# Antibody swaps against a Rhizobiaceae DUF982 domain-containing protein

The target, a DUF982 domain-containing protein from Rhizobiaceae: MDPKFWNKPICFEAASSQEWRIVNSTAEAALILMNQWPLASGKKLVKAKKVCIKVLEGKRSVDKARVAFMKAAKEARIPVEG

The starting antibody Fv, numbered sequentially along each chain: VH: QVQLQESGPGLVKPSETLSLTCTVSGGSVIDHYHYWGWIRQPPGKGLEWIGSIYGTDITGYNPSLKSRVTISVDTSKNQFSLKMNSMTAADTAVYYCARLALIFGSSGLYPFTASFDYWGQGTLVTVSS VL: QSALTQPPSVSGAPGQRVAISCTGSSANDLSSHAVHWYQQLPRTAPKLLIYGGDKRPSGVPDRFSGSQSGTSASLVITGLQPEDEADYFCQSSPFLSMFTVFGTGTKVTVL

This is the structural model for those sequences.
């Protein structure tokens, strides 16, 4: 299964470890949003999950998932560097 | 072809910590298409998922075990490991490591899912004083 | 515990058809979860038998089939053979989640 790699990774500071982590693909972003996200709900979180799914299905460009992940990180007040 | 092999102690004393290691061969433990899990089975009973890890730091744990379980990856040895604190007799089980495959569901309701496509042979861990 | 419910046992004569149900609860609503099936032969590790509700991995005979509808899933074995005597487990995999729940297990006996 194609993880849908991004041309430019995103770095973010994980709240649980307080270490900077690198996100290289839509699959990684989706797993983080579903399993390690500090918010249980949020408008940008819901959209980021939906966009990641469509990108993994091949229905949208990887850039859409990358942007959606950054917006969800901003909503959660997670330090992010794109 | 990927192969998985559990290693670790077969006997653990109550209240002590279990440490198990799964050695991956025929593939890399850092695999963007797969992730790795631990499952246990008490003798004569069913399967219980313990937890899983993607890459080195994306984890998910069974809520009933989460407070005492840690899963980690050692990329230099091509291994992933299970650490379980405060063992009791109820933790006596066969412990399996397994690979999870990230797959698209064909139904549209399950566009992204994971199944355990390769399993180790299992290792019995007995908790006994 | 949020295990998926399976009958404890089913049996059939060689050549017959058996079906194993897998049902969720309000906490594990299968209408939004993919279901996978595993065969565990005696004294061996589980083996993936059906994934994504209805798909067979390479090497699994077509007499094994799966389906999923509403709050339940089903594994069907046609042309039952003595080597099919094993334990069978369903497993749900929530959408994009690592959280995983196994069924209670079903022993298939070949008469």
């Amino acid at each position: 299964m194609d993880p849908k790699f991004w041309n430019k990774p995103i770095c973010f500071e994980a709240a649980s470890s307080q270490e900077w982590r690198i996100v290289n693909s839509t699959a990684e972003a989706a797993l983080i949003l579903m399993n390690q996200w500090p918010l249980a709900s949020g408008k940008k979180l819901v959209k980021a999950k939906k966009v990641c799914i469509k990108v993994l299905e091949g229905k949208r460009s990887v850039d859409k998932a990358r942007v959606a992940f950054m917006k969800a990180a901003k909503e959660a007040r997670i330090p992010v560097e794109g | 072809q990927v192969q998985l092999q559990e290693s670790g102690p077969g006997l653990v004393k109550p209240s002590e910590t279990l440490s198990l290691t799964c050695t991956v061969s025929g593939g890399s433990v850092i695999d963007h298409y797969h992730y790795w899990g631990w499952i246990r089975q008490p003798p004569g009973k069913g399967l219980e998922w313990i937890g899983s890890i993607y890459g080195t730091d994306i984890t998910g744990y069974n809520p009933s075990l989460k407070s005492r379980v840690t899963i980690s990856v050692d990329t230099s040895k091509n291994q992933f490991s299970l650490k379980m604190n405060s063992m009791t007799a109820a933790d006596t089980a066969v412990y399996y490591c397994a690979r999870l495959a990230l797959i698209f569901g064909s139904s549209g309701l399950y566009p992204f899912t994971a199944s355990f496509d390769y399993w180790g042979q299992g290792t019995l861990v007995t908790v006994s004083s | 515990q949020s295990a998926l419910t399976q009958p404890p046992s089913v049996s059939g004569a060689p050549g017959q058809r058996v079906a194993i149900s897998c049902t969720g609860s309000s906490a594990n609503d299968l209408s939004s979860h993919a279901v996978h099936w595993y065969q565990q032969l005696p004294r061996t590790a589980p083996k993936l038998l059906i994934y994504g509700g209805d798909k067979r991995p390479s090497g699994v005979p077509d007499r094994f089939s799966g389906s999923q509808s509403g709050t339940s899933a089903s594994l069907v074995i046609t042309g039952l053979q003595p080597e099919d005597e094993a334990d069978y487990f369903c497993q749900s995999s929530p959408f994009l989640s690592m959280f995983t729940v196994f069924g209670t297990g079903t022993k298939v006996t070949v008469l």

All structures and binding effects here came from computational prediction, and none was measured.

## Heavy-chain Y33F

Heavy-chain Y33F was predicted to impair binding relative to the start. In CDR-H1, Y33 had rested against target M1 and P3, and with phenylalanine the complex could not be modelled reliably. Only the hydroxyl was removed, so it may have mattered, though the contacts did not show how.

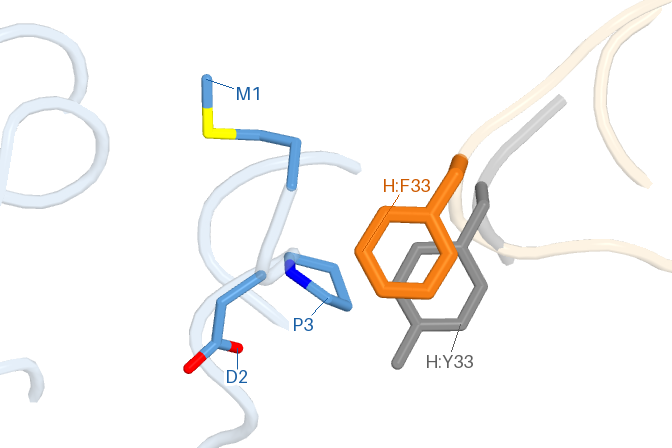
Heavy-chain Y33F near target M1, D2 and P3, with the old side chain gray, the new one orange and target residues blue. Each close-up shows one of several predicted models, with close polar atoms joined by dashes; only those that persist from model to model count as bonds in the text.

## Light-chain P94D

With light-chain P94D, predicted binding was greatly improved, making this the best design so far. Neither residue at this CDR-L3 position kept contact with the target. However, neighboring light-chain F95 moved from target I53 to M1, heavy-chain L102 gained a backbone hydrogen bond with target M1, and heavy-chain Y35 reached target L31, while some contact with target R21 and E57 was lost. Replacing the rigid proline may have let the loop settle differently.

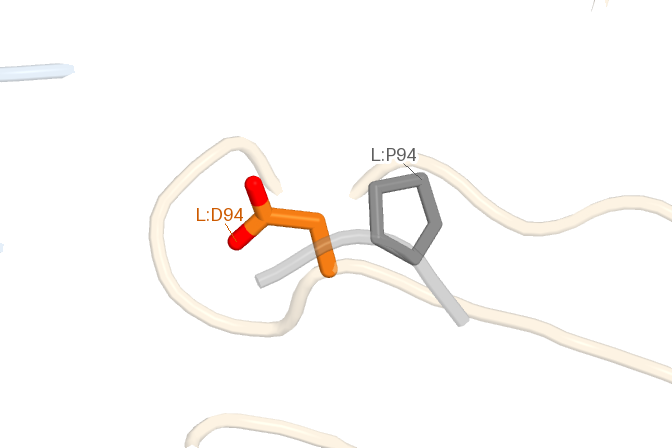
Light-chain P94D, with the old binder laid onto the new pose and no target residue close enough to draw.

## Heavy-chain L102Y + F112V + light-chain M98L

Heavy-chain L102Y + F112V + light-chain M98L scored below the P94D design. In CDR-H3, F112 had covered target M1, I53, L56 and E57, whereas the smaller valine only grazed L56. Heavy-chain Y102 lacked leucine's backbone hydrogen bond to target M1, and light-chain L98 kept target L31 but lost N35. Any of these losses could have contributed.

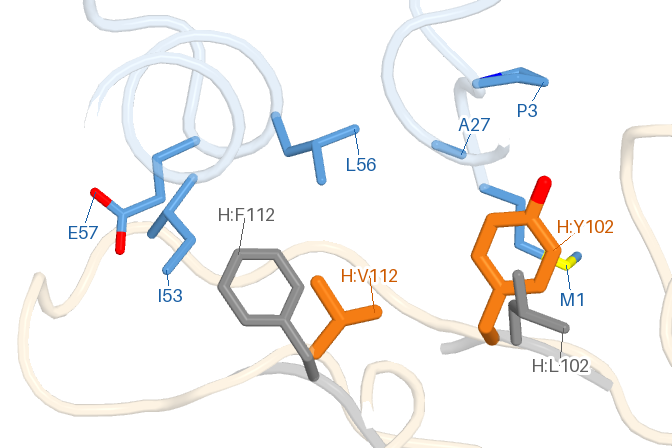
Heavy-chain F112V + L102Y with target M1, P3, A27, I53, L56 and E57.

## Heavy-chain H32L + Y54M + T59H

The calculation strongly disfavored heavy-chain H32L + Y54M + T59H. Previously H32 had met target F5, Y54 in CDR-H2 had lain against helical target residues E28 and L31, and T59 had brushed target N35. The candidate had no dependable binding arrangement. Losing the aromatic rings was a plausible cause, but no swap could be singled out.

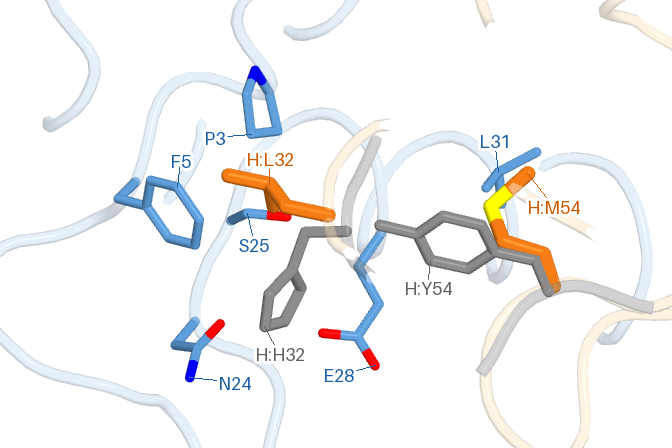
Heavy-chain H32L + Y54M, laid onto the earlier pose, near target P3, F5, E28 and L31.

## Heavy-chain F112R + light-chain L96M + S97H

Heavy-chain F112R + light-chain L96M + S97H scored far below the best design so far, and its placement was uncertain. Arginine brought a charge to the largely nonpolar patch under heavy-chain F112. Light-chain L96 had contacted target M34 and I53 and hydrogen-bonded through backbone to target N35, which light-chain S97 had only skimmed. The individual effects could not be separated.

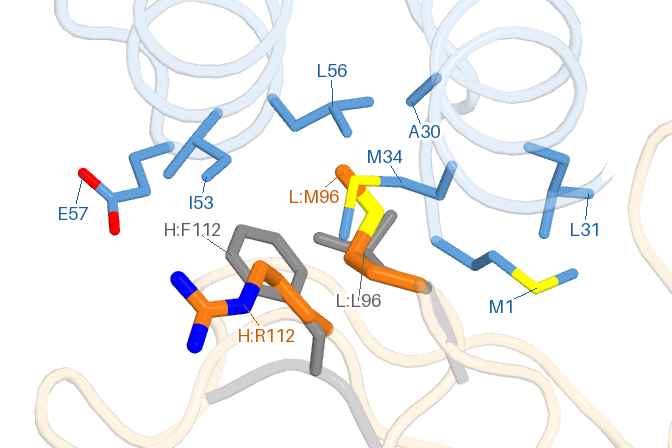
Light-chain L96M + heavy-chain F112R with target M1, M34, I53, L56 and E57.

## Heavy-chain F112E

Alone, heavy-chain F112E was predicted to impair binding severely, and no convincing complex emerged. Glutamate was probably a poor substitute for a ring lying against target M1, I53 and L56, and its charge could also repel target E57.

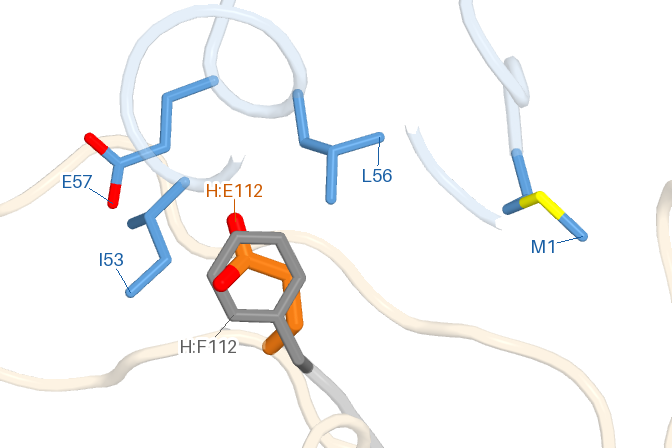
Heavy-chain F112E with target M1, I53, L56 and E57.

## Heavy-chain F112N

Predicted binding was reduced by heavy-chain F112N. Asparagine held none of the ring's contacts, and heavy-chain L102 lost its hydrogen bond to target M1, although heavy-chain F104 picked up target L56. Since a neutral residue also fell short, the position seemed to need hydrophobic bulk.

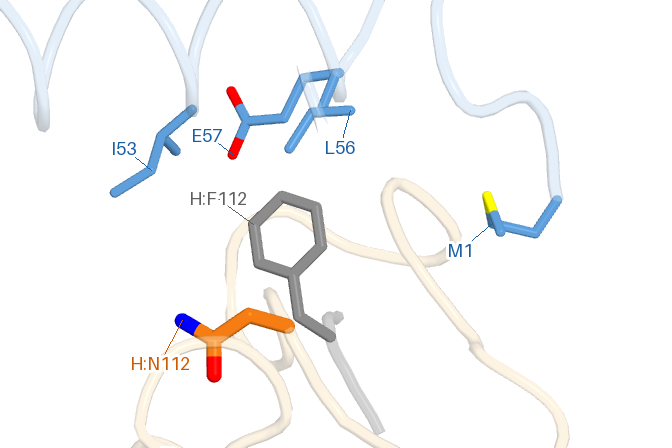
Heavy-chain F112N with target M1, I53, L56 and E57.

## Heavy-chain Y54F + L102T + F112V

Heavy-chain Y54F + L102T + F112V was heavily disfavored by the calculation, with no trustworthy pose. It removed the hydroxyl from the ring beside target E28 and L31, altered the residue hydrogen-bonded to target M1, and again shrank heavy-chain F112. The result fitted a need for bulk there, though the other swaps could have shared the blame.

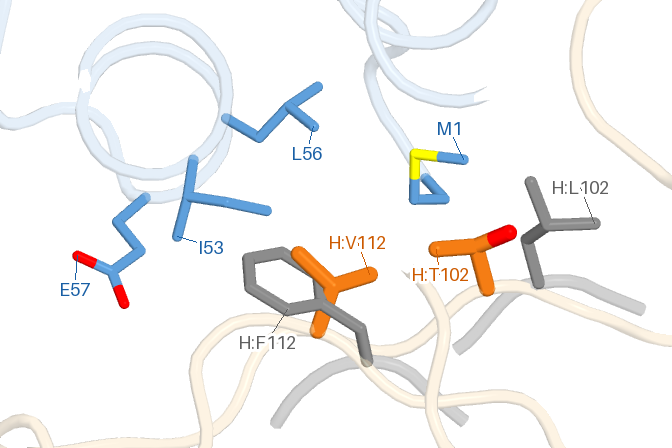
Heavy-chain F112V + L102T with target M1, I53, L56 and E57.

## Light-chain S97T

Light-chain S97T left predicted binding essentially unchanged, so the P94D design stayed in place. Serine and threonine both made only glancing contact with target N35, and the extra methyl group apparently added little.

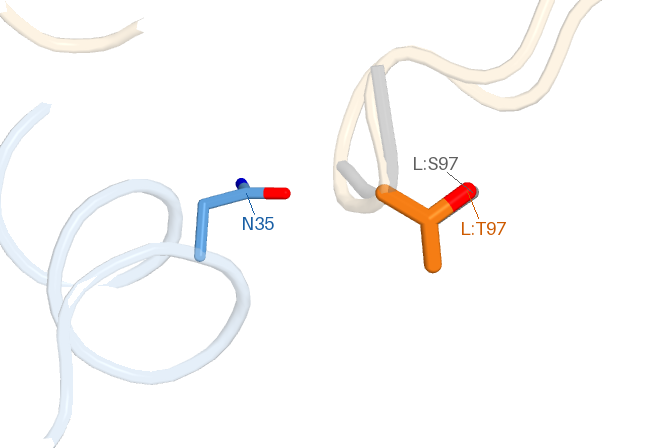
Light-chain S97T beside target N35.

## Heavy-chain G105P + light-chain S97T + F99T

Heavy-chain G105P + light-chain S97T + F99T was predicted to improve binding, and all three swaps joined P94D in the best design so far. Heavy-chain position 105 and light-chain position 99 had no lasting target contact before or after, and light-chain T97 still just brushed target N35. Heavy-chain H32 gained target P3, while heavy-chain Y35 lost target L31 and heavy-chain L102 lost its hydrogen bond to target M1.

These shifts did not explain the gain. Proline might have stiffened CDR-H3, but neither G105P nor F99T was tried alone.

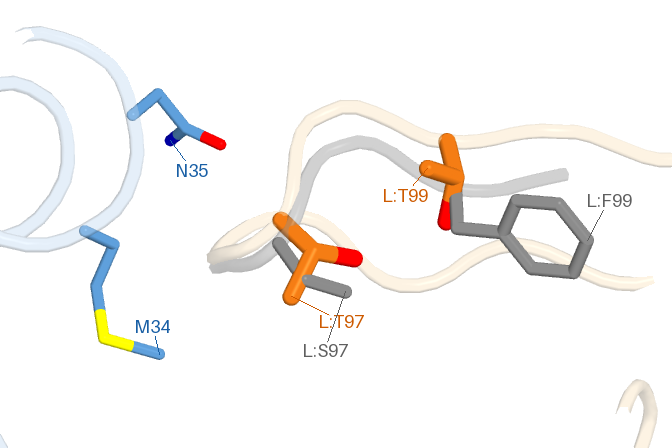
Light-chain S97T + F99T near target M34 and N35.

## Heavy-chain I58L

Heavy-chain I58L scored about level with the best design so far and was not kept. Leucine preserved this CDR-H2 position's contacts with target E28 and L31 but dropped I32. Elsewhere, heavy-chain Y33 gained target D2 and light-chain M98 lost target N35. Either branched hydrophobic side chain seemed to suit this helix face.

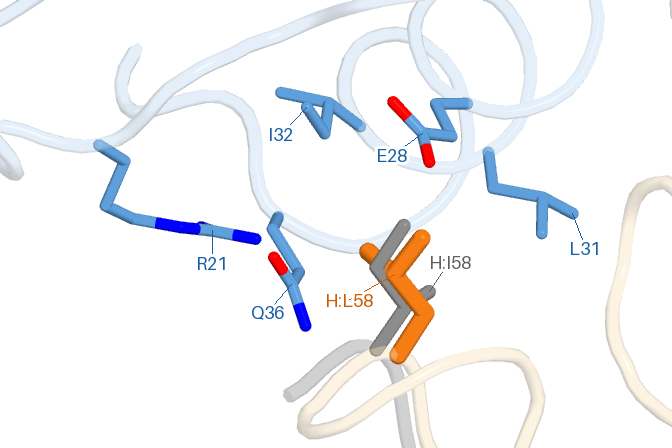
Heavy-chain I58L with target R21, E28, L31, I32 and Q36.

## Heavy-chain Y54N

Predicted binding was sharply reduced with heavy-chain Y54N, and the antibody could no longer be placed with confidence. Tyrosine had leaned on target L31, a nonpolar surface that a short amide would probably cover poorly. This isolated swap showed that the position mattered, without separating the roles of ring and hydroxyl.

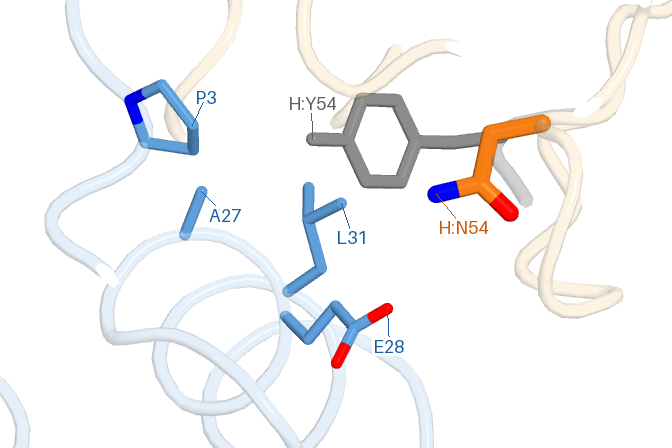
Heavy-chain Y54N, laid onto the earlier pose, near target P3, A27, E28 and L31.

## Light-chain A34D

Light-chain A34D was favored by the calculation and was carried forward. Neither alanine nor aspartate at this CDR-L1 position consistently touched the target. The new contacts came from the heavy chain, where Y33 met target F5, L109 met target E57 and Y110 met target I53. The effect was probably indirect, perhaps through the positioning of CDR-H3.

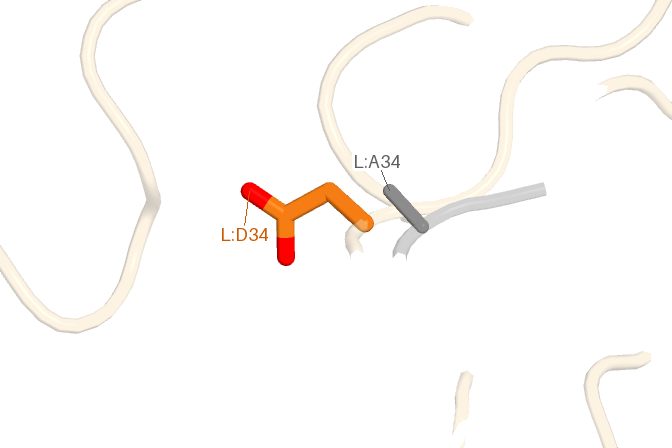
Light-chain A34D, with no target residue close enough to draw.

## Heavy-chain L100F

Heavy-chain L100F scored far below the design carrying A34D. Neither side chain at this CDR-H3 position made stable target contact. Heavy-chain I58 gained target Q36 and light-chain L96 lost target A30, shifts too modest to explain the drop. The larger ring may have crowded the antibody's own loops.

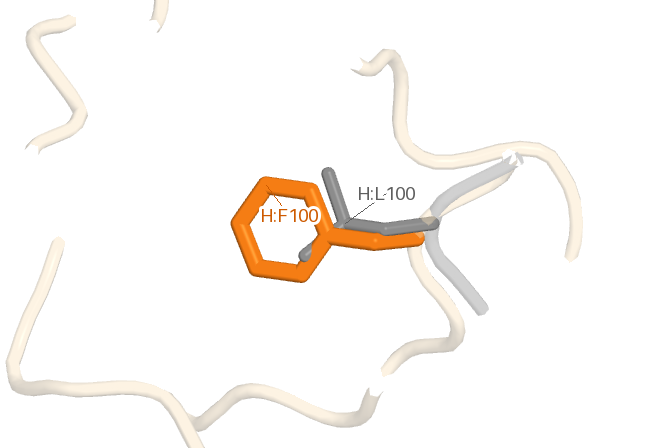
Heavy-chain L100F, with no target residue close enough to draw.

## Heavy-chain F112E in the A34D background

In this background, heavy-chain F112E was again strongly disfavored by the calculation. Phenylalanine had contacted target M1, L56 and E57, while glutamate kept only L56 and put its negative charge near E57. Heavy-chain L109 and Y110 also lost their contacts with that helix, including Y110's backbone hydrogen bond to target E57. Repulsion probably compounded the loss of hydrophobic cover.

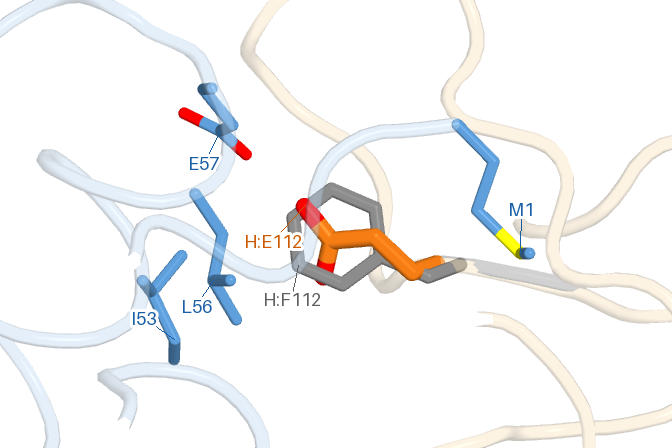
Heavy-chain F112E with target M1, I53, L56 and E57.

## What the predictions favor

The best design overall carried heavy-chain G105P and light-chain A34D + P94D + S97T + F99T. It scored far above the start, with a confidently modelled interface.

Its sequence: VH: QVQLQESGPGLVKPSETLSLTCTVSGGSVIDHYHYWGWIRQPPGKGLEWIGSIYGTDITGYNPSLKSRVTISVDTSKNQFSLKMNSMTAADTAVYYCARLALIFPSSGLYPFTASFDYWGQGTLVTVSS VL: QSALTQPPSVSGAPGQRVAISCTGSSANDLSSHDVHWYQQLPRTAPKLLIYGGDKRPSGVPDRFSGSQSGTSASLVITGLQPEDEADYFCQSSDFLTMTTVFGTGTKVTVL

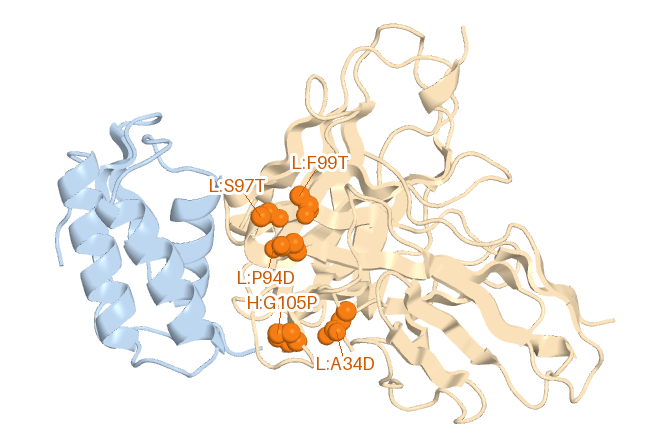
The final complex, with the target pale blue, the binder pale orange and side chains that differ from the start as orange spheres.

The predictions favored large hydrophobic side chains against the target's helices and N-terminus, most clearly heavy-chain F112 over target M1, L56 and E57, and heavy-chain Y54 over target L31. They also preferred tyrosine at heavy-chain 33, beside target P3 and F5, and accepted isoleucine or leucine at heavy-chain 58. Light-chain F95, L96 and M98 added nonpolar cover around target L31. Polar anchors included heavy-chain D57's salt bridge to target R21 and backbone hydrogen bonds from heavy-chain L102 and Y110 and light-chain L96 to target M1, E57 and N35, respectively. These last two groups were not tested by single swaps.

The swaps to avoid, by these predictions, were small, polar or charged residues at heavy-chain 112, asparagine at heavy-chain 54, and phenylalanine at heavy-chain 33 or 100. The predicted gains came from positions with little or no target contact, notably aspartates at light-chain 34 and 94, which suggested keeping the contact residues and tuning the loops that present them.